Design review of a minibinder against Dendrolimus chemosensory protein 16

Target sequence: MKFVVVMVVIAVAAARPGNPYEKFDSLDVDEVISNSKLTTALLNCMVGEGKCTPEGTDLKNLAPGAVQNKCADCTPEQKTKAAKFMRAARKDYTELFNKIVKIHDPNNEHTAELEEFLSQN

Starting binder, 92 residues: SEERRREAFEIMNEMLDRAEDGDDDDFAYLLFSYLIHVKGYGLPEEARREINERIVASARRTGNAEELLDLVREGPVDDELLRLAEEAVAAQ

The predicted pose of the binder on its target:
């Protein structure tokens, strides 16, 4: 009984068509992270130290939720893609990744949420 | 969807229009948009070819054909765009 109730509540809350991040639904994240020049340019956009295209600005706007609240406004597919990108950034571009986290969590209040987001997606 | 493909094509052309005006010669940013709008939405062959040719023409005009080739060679992007970039470098 309890497991059935939990599953129903989760399913009702999951549908969010037309969110501002849906343009990334078609993106193959592996194509991005395999290209170091592209990844560096996007991370520089996100820290405010580089130029942003409209798509880069949308990626930048995703960062607060991904750092603070496990991307609450994201679909499951978007969470998977964001976490995959962020894990690669943390691994291979650690300094830039840490700057992004510091911008959106300057008081380290969301460290557990971030670790959960990256490990669970 | 057909609406998103039409929008994606328009977005790519607007970016290339700005590049032709000398506003942006950094192809890394253009490639991110390309992966979303051209490759991700699966633009039809004619639209994709037009965008590819415009990208390469911009790189040739700005003296950036080697930069474009280095960028598209580094990861899986589009076989036609890679070939066009190779041709542009060879023609220098």
């Amino acid at each position: 009984m309890k497991f059935v109730v939990v599953m129903v509540v989760i399913a009702v809350a999951a549908a969010r068509p037309g969110n501002p991040y849906e343009k990334f639904d078609s993106l193959d994240v592996d194509e991005v992270i395999s290209n170091s020049k592209l990844t560096t340019a996007l991370l520089n956009c996100m820290v405010g130290e580089g130029k942003c295209t409209p798509e880069g600005t949308d990626l930048k706007n995703l960062a607060p939720g991904a750092v603070q609240n496990k991307c609450a406004d994201c679909t499951p597919e978007q969470k998977t893609k964001a976490a995959k990108f962020m894990r690669a950034a943390r691994k291979d571009y650690t300094e830039l990744f840490n700057k992004i986290v510091k911008i959106h969590d300057p008081n380290n209040e969301h460290t557990a949420e971030l670790e959960e987001f990256l490990s669970q997606n | 969807s057909e609406e998103r493909r039409r929008e994606a094509f328009e977005i790519m052309n607007e970016m290339l229009d700005r590049a032709e005006d000398g506003d942006d010669d950094d192809f890394a940013y253009l490639l991110f948009s390309y992966l979303i709008h051209v490759k991700g939405y699966g633009l039809p062959e004619e639209a994709r070819r037009e965008i590819n040719e415009r990208i390469v023409a911009s790189a040739r005009r700005t003296g950036n054909a080697e930069e474009l080739l280095d960028l598209v060679r580094e990861g899986p992007v589009d076989d036609e765009l890679l070939r066009l970039a190779e041709e542009a470098v060879a023609a220098q």

The site is a largely helical surface where the target's hydrophobic Phe24, Leu27, Val32, Leu38 and Leu42 are bordered by Glu22, Glu31, Asn35, Lys37, Lys51, Thr53 and Glu55. The binder lays helix 2 across it, with helices 1 and 4 touching the edges. Every structure and binding verdict here comes from modeling, not measurement. Changes always refer to the binder, and each mutant is built on and compared with the best design so far, the parent sequence.

1. I11L/D23E/L35S/K39Y is predicted to reduce affinity sharply, and no reliable complex emerges. In the parent sequence, helix 2 meets target Glu31 through Leu35 and a Lys39 salt bridge. Serine offers less surface and tyrosine no positive charge, which may matter more than the conservative changes at binder positions 11 and 23.

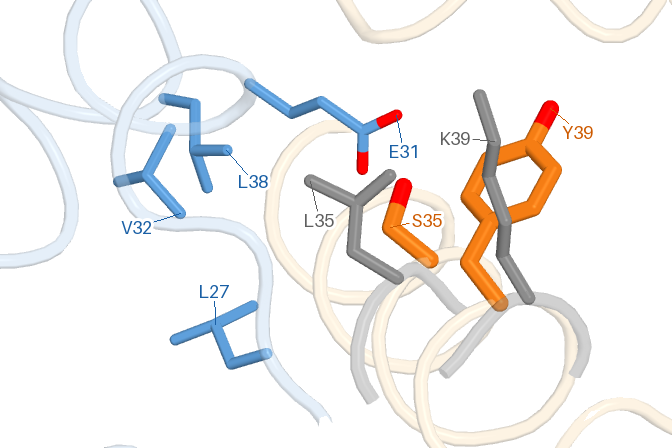
L35S/K39Y laid onto the parent's pose near target Leu27, Glu31, Val32 and Leu38, with old side chains gray, new ones orange and target residues blue. Only one of the repeated predictions is pictured each time, with dashes for its possible hydrogen bonds; the text counts only contacts that most of the models share.

2. Mutant R4E/A28F/F32Y/I36G behaves as a severely compromised binder in the prediction, with no dependable placement. Binder Phe32 and Ile36 normally cover target Phe24 and Leu27, so an added hydroxyl and a deleted side chain plausibly spoil the hydrophobic center. Binder Glu4 also replaces a salt bridge to target Glu22 with a like charge, and Phe28 adds bulk near target Leu38.

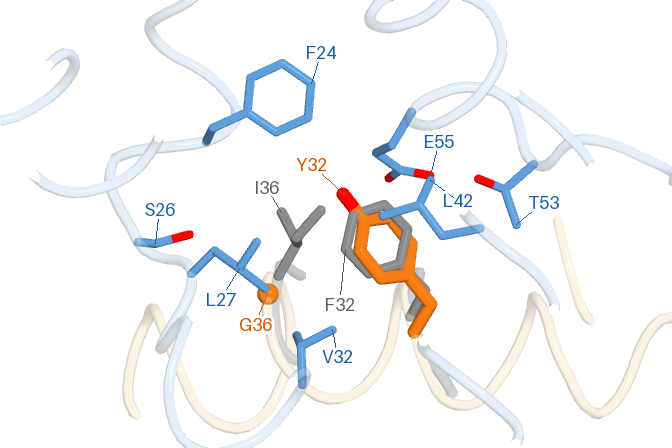
F32Y/I36G with target Phe24, Leu27, Val32, Leu42 and Glu55.

3. With G40A/L71F, predicted binding appears greatly diminished, and the docking is uncertain. Binder Gly40 in helix 2 only grazes target Ser26, while Leu71 in helix 4 rests against target Lys37 and makes a backbone hydrogen bond to target Asn35. Either larger side chain could cause crowding.

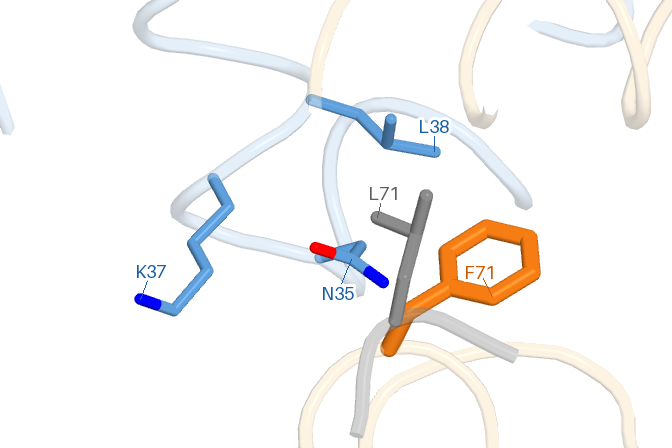
L71F with target Asn35, Lys37 and Leu38.

4. For M15R/H37Y/A47D/E74A, predicted affinity improves, and this mutant becomes the parent sequence. In helix 1, Met15 touched target Thr53, whereas Arg15 reaches target Pro54 and forms a salt bridge with target Glu55. Binder Tyr37 keeps histidine's hydrogen bond to that glutamate, Ala74 gives up hydrogen bonds to target Ser36, and Asp47 makes no lasting contact. The new charge pair is a plausible benefit, though no change is isolated.

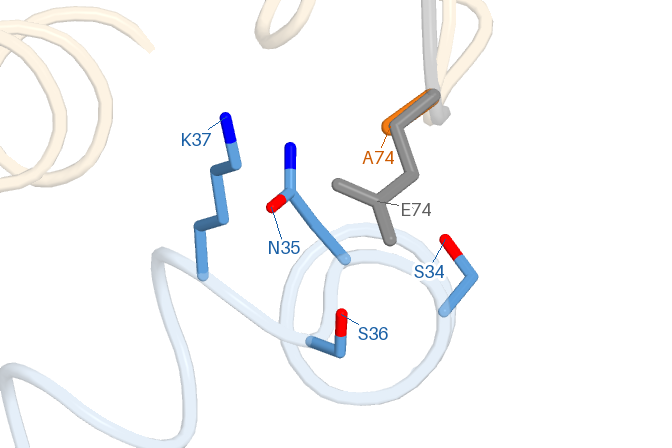
E74A with target Ser34, Asn35, Ser36 and Lys37.

5. G40R is predicted to reduce affinity. Where glycine made little contact, binder Arg40 touches target Lys23 and Ser26 and hydrogen-bonds to the target backbone at Glu22 and Lys23. These gains do not explain the decline, but glycine may suit the local backbone shape better.

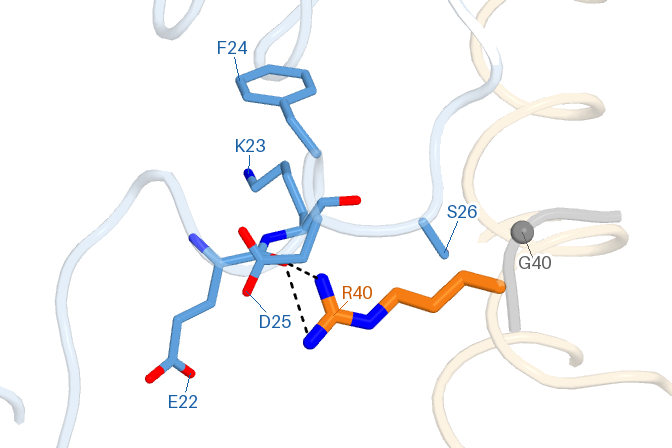
G40R with target Glu22, Lys23, Phe24 and Ser26.

6. Mutant R15F/A28K/Y29L/L35Q is modeled as a much weaker binder. Binder Phe15 loses the salt bridge to target Glu55, and Leu29 loses the hydrogen bond to the backbone of target Lys51. Binder Lys28 and Gln35 put polar groups against target Ala41, Val32 and Leu38. Binder Phe32 also parts from target Phe24, Leu27 and Leu38, suggesting a disturbed hydrophobic center.

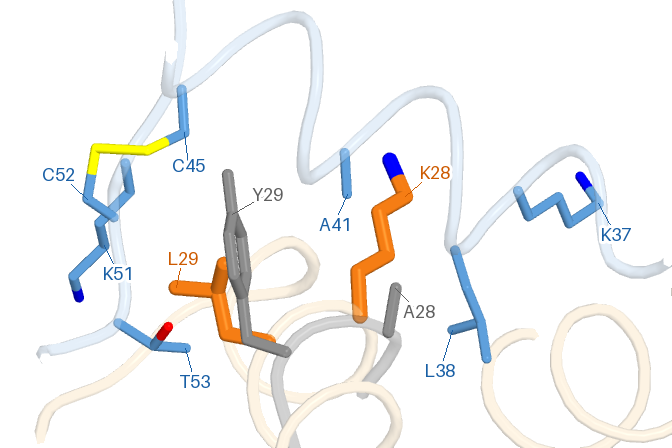
Y29L/A28K with target Ala41, Lys51, Cys52 and Thr53.

7. In the presence of G40H, predicted binding appears diminished. Binder His40 meets target Ser26 and hydrogen-bonds to target Glu31, but binder Phe32 leaves target Val32 and binder Leu71 leaves target Lys37. A side chain here may shift how the binder sits.

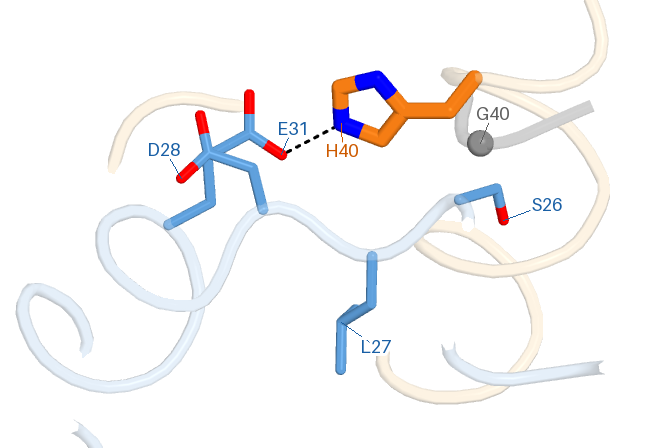
G40H with target Ser26, Leu27, Asp28 and Glu31.

8. For D24L/G40Q, expected affinity falls below that of the parent sequence. Leucine removes an acidic loop residue's contact with target Lys51. Binder Gln40 touches target Lys23 and Ser26 and bonds to the backbone of target Glu22, while binder Phe32 again leaves target Val32. Either change may contribute, but every replacement of Gly40 so far accompanies a decline.

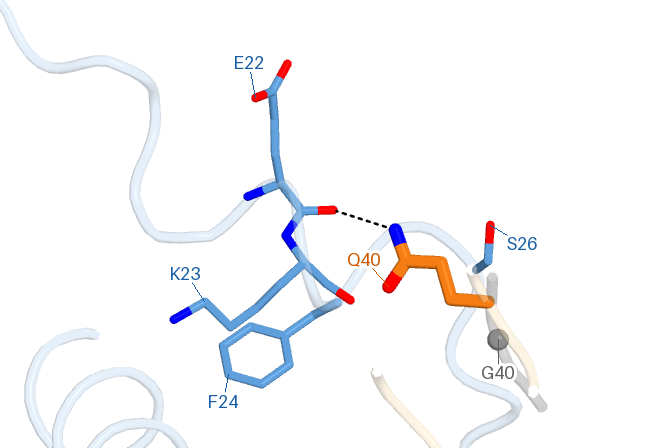
G40Q with target Glu22, Lys23, Phe24 and Ser26.

9. I11M/I36K/Y37N/D70I is predicted to reduce affinity drastically, leaving no trustworthy bound arrangement. Binder Lys36 would put a charge where isoleucine covers target Phe24, and Asn37 may be too short to replace tyrosine's hydrogen bond to target Glu55. Binder Ile11 and Asp70 had only marginal contacts, making them less likely causes.

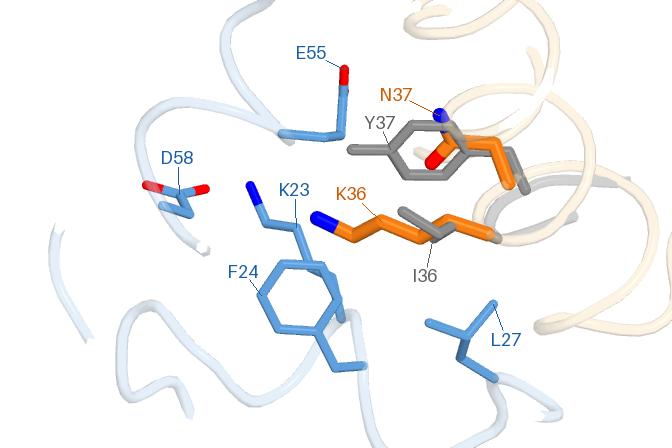
I36K/Y37N laid onto the parent's pose near target Lys23, Phe24, Leu27 and Glu55.

10. Mutant Y29N behaves as an improved binder in the model and becomes the parent sequence. In helix 2, asparagine keeps tyrosine's hydrogen bond to the backbone of target Lys51 and its contact with target Thr53, but no longer leans on target Ala41 or Lys51. The ring is apparently unnecessary, and a compact polar group may fit this loop more easily.

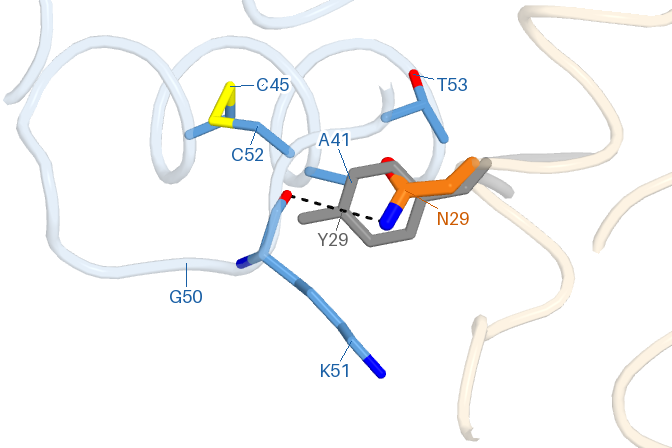
Y29N with target Ala41, Lys51, Cys52 and Thr53.

11. With N64V, predicted binding appears unaffected. Neither side chain at this helix 4 position holds a contact with the target. Binder Phe32 picks up target Gly56 and Leu59 without evident benefit, and the change is not kept.

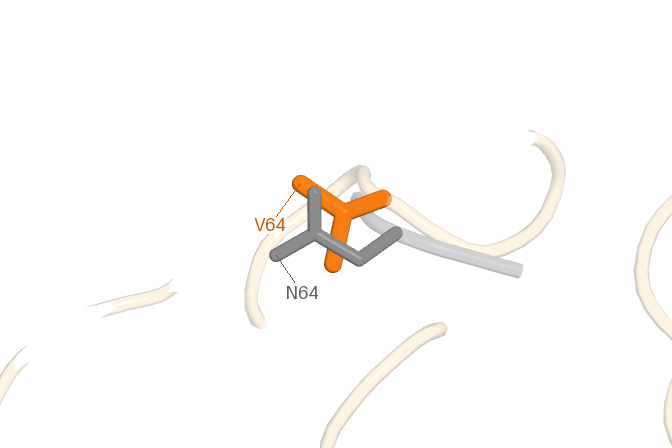
N64V, with no target residue close enough to draw.

12. For R4I, predicted affinity is retained. In this parent sequence, Arg4 in helix 1 only brushes target Glu22, and isoleucine makes no lasting contact, so there seems little to lose. Arg4 stays.

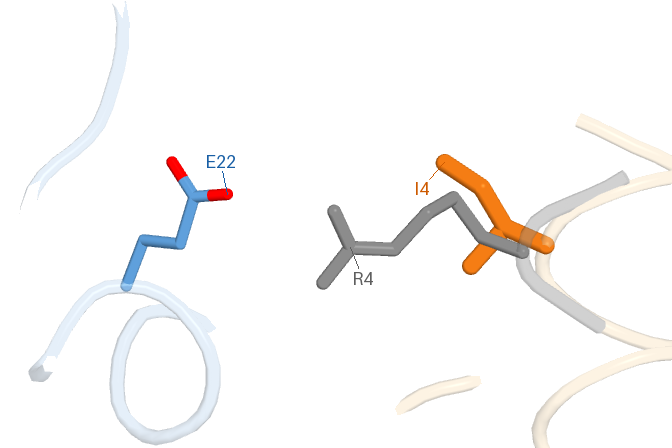
R4I with target Glu22.

13. N29E/Y41F is predicted to roughly preserve affinity and is not adopted. Binder Glu29 trades the backbone hydrogen bond for contact along target Lys51, Cys52 and Thr53, while Phe41 loosens tyrosine's contact with target Ser26. The hydrogen bond therefore looks replaceable, perhaps because an acid suits the neighboring lysine.

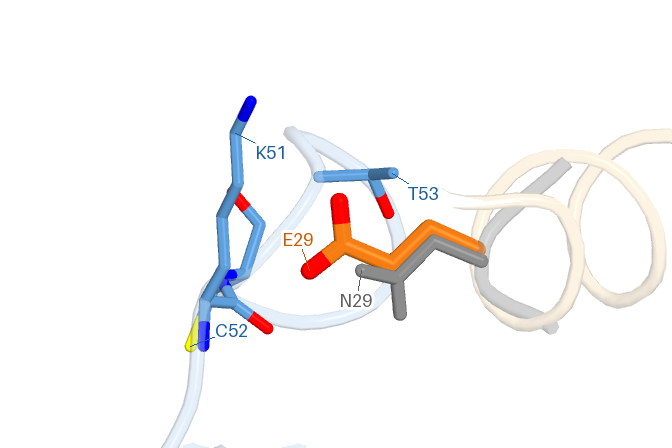
N29E with target Lys51, Cys52 and Thr53.

14. Mutant S33L/L71I is modeled as a stronger binder and is carried forward. In helix 2, Leu33 exchanges serine's hydrogen bond to target Glu55 for packing against target Thr53 and Glu55. Binder Ile71 keeps leucine's contacts and adds target Leu38. Binder Phe32 gains target Leu59 while leaving target Phe24, Leu38 and Glu55. Better nonpolar coverage may explain the gain, though neither change is tested alone.

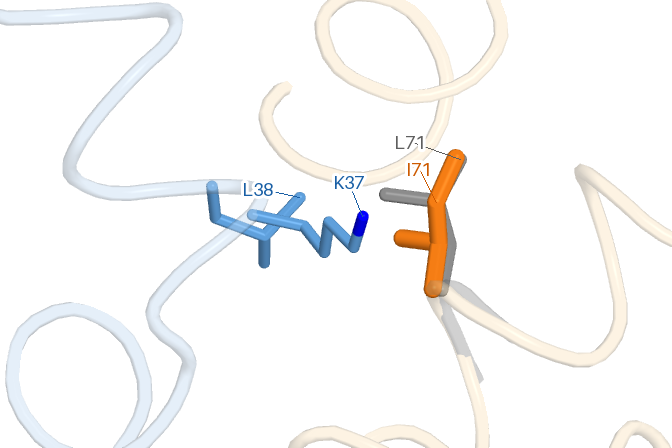
L71I with target Lys37 and Leu38.

15. In the presence of D25S/I36F/Y41H/D70M, predicted binding appears diminished. Binder Phe36 touches the same residues as isoleucine, and Met70 gains target Lys37. However, binder His41 loses target Lys23, Ser25 loses a faint contact with target Lys51, and the salt bridge from binder Arg4 to target Glu22 disappears. Removing two aspartates near target lysines may also cost attraction.

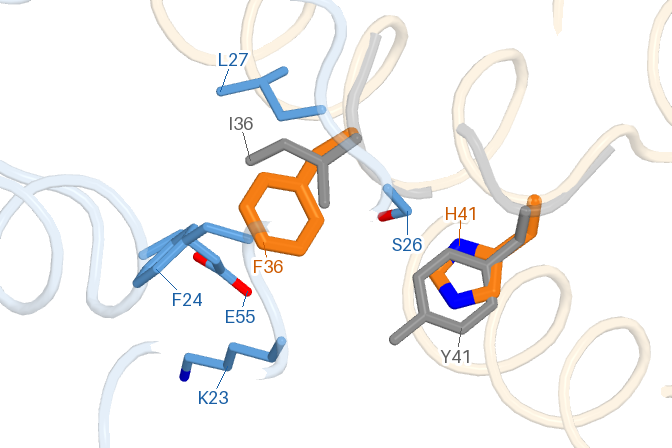
I36F/Y41H with target Lys23, Phe24, Ser26, Leu27 and Glu55.

16. For R4K/D25N/Y37N/A74I, predicted affinity falls far below that of the parent sequence. Binder Lys4 and Asn25 make no lasting contact, and Ile74 adds target Asn35 to alanine's contact with target Lys37. Binder Asn37 loses both target Glu55 and Lys23, and binder Ile36 and Tyr41 also let go of that lysine. Y37N is a likely contributor, since both mutants carrying it fare very poorly.

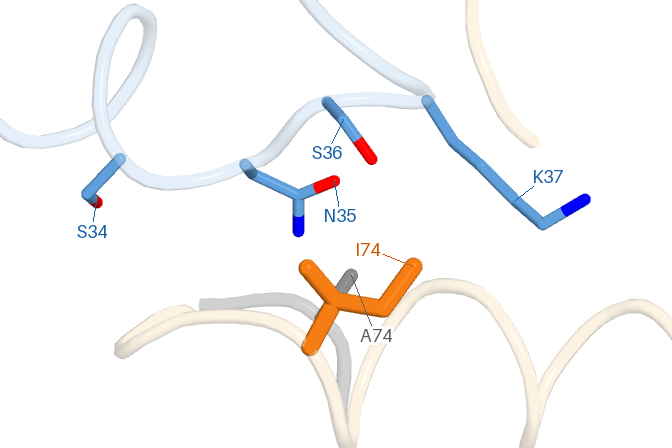
A74I with target Ser34, Asn35, Ser36 and Lys37.

The best design is mutant 14, which carries M15R/Y29N/S33L/H37Y/A47D/L71I/E74A. It has a confidently modeled interface and is predicted to bind far better than the starting binder.

Final sequence: SEERRREAFEIMNERLDRAEDGDDDDFANLLFLYLIYVKGYGLPEEDRREINERIVASARRTGNAEELLDIVRAGPVDDELLRLAEEAVAAQ

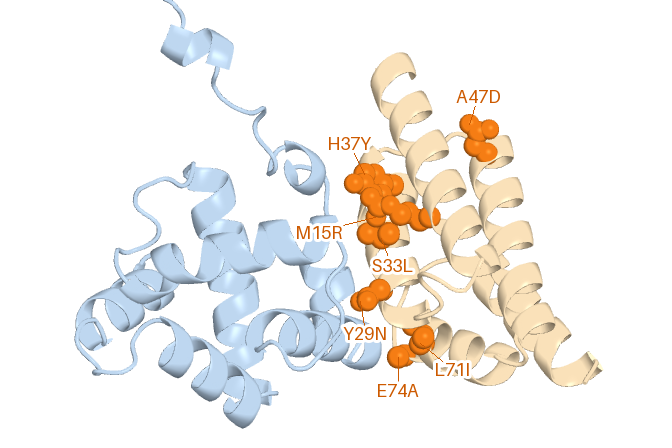
The final complex, with the target pale blue, the binder pale orange and side chains that differ from the start as orange spheres.

The predictions favor a hydrophobic face on helix 2, with binder Phe32, Leu35 and Ile36 covering target Phe24, Leu27, Val32, Leu38, Leu42 and Leu59. Around target Glu55, they favor a positive charge at binder position 15, a nonpolar side chain at 33 and a long hydrogen-bond donor such as tyrosine at 37. Binder Lys39 pairs with target Glu31, Tyr41 meets target Lys23, and Ile71 lies against target Lys37 and Leu38. Most of these preferences are inferred from combined changes.

Single changes support asparagine over tyrosine at binder position 29, beside the target's Lys51 loop, and glycine at 40, while positions 4 and 64 look tolerant. The predictions argue against polar or much smaller residues on the hydrophobic face, asparagine at 37, and replacing Gly40, even when the new side chain gains hydrogen bonds.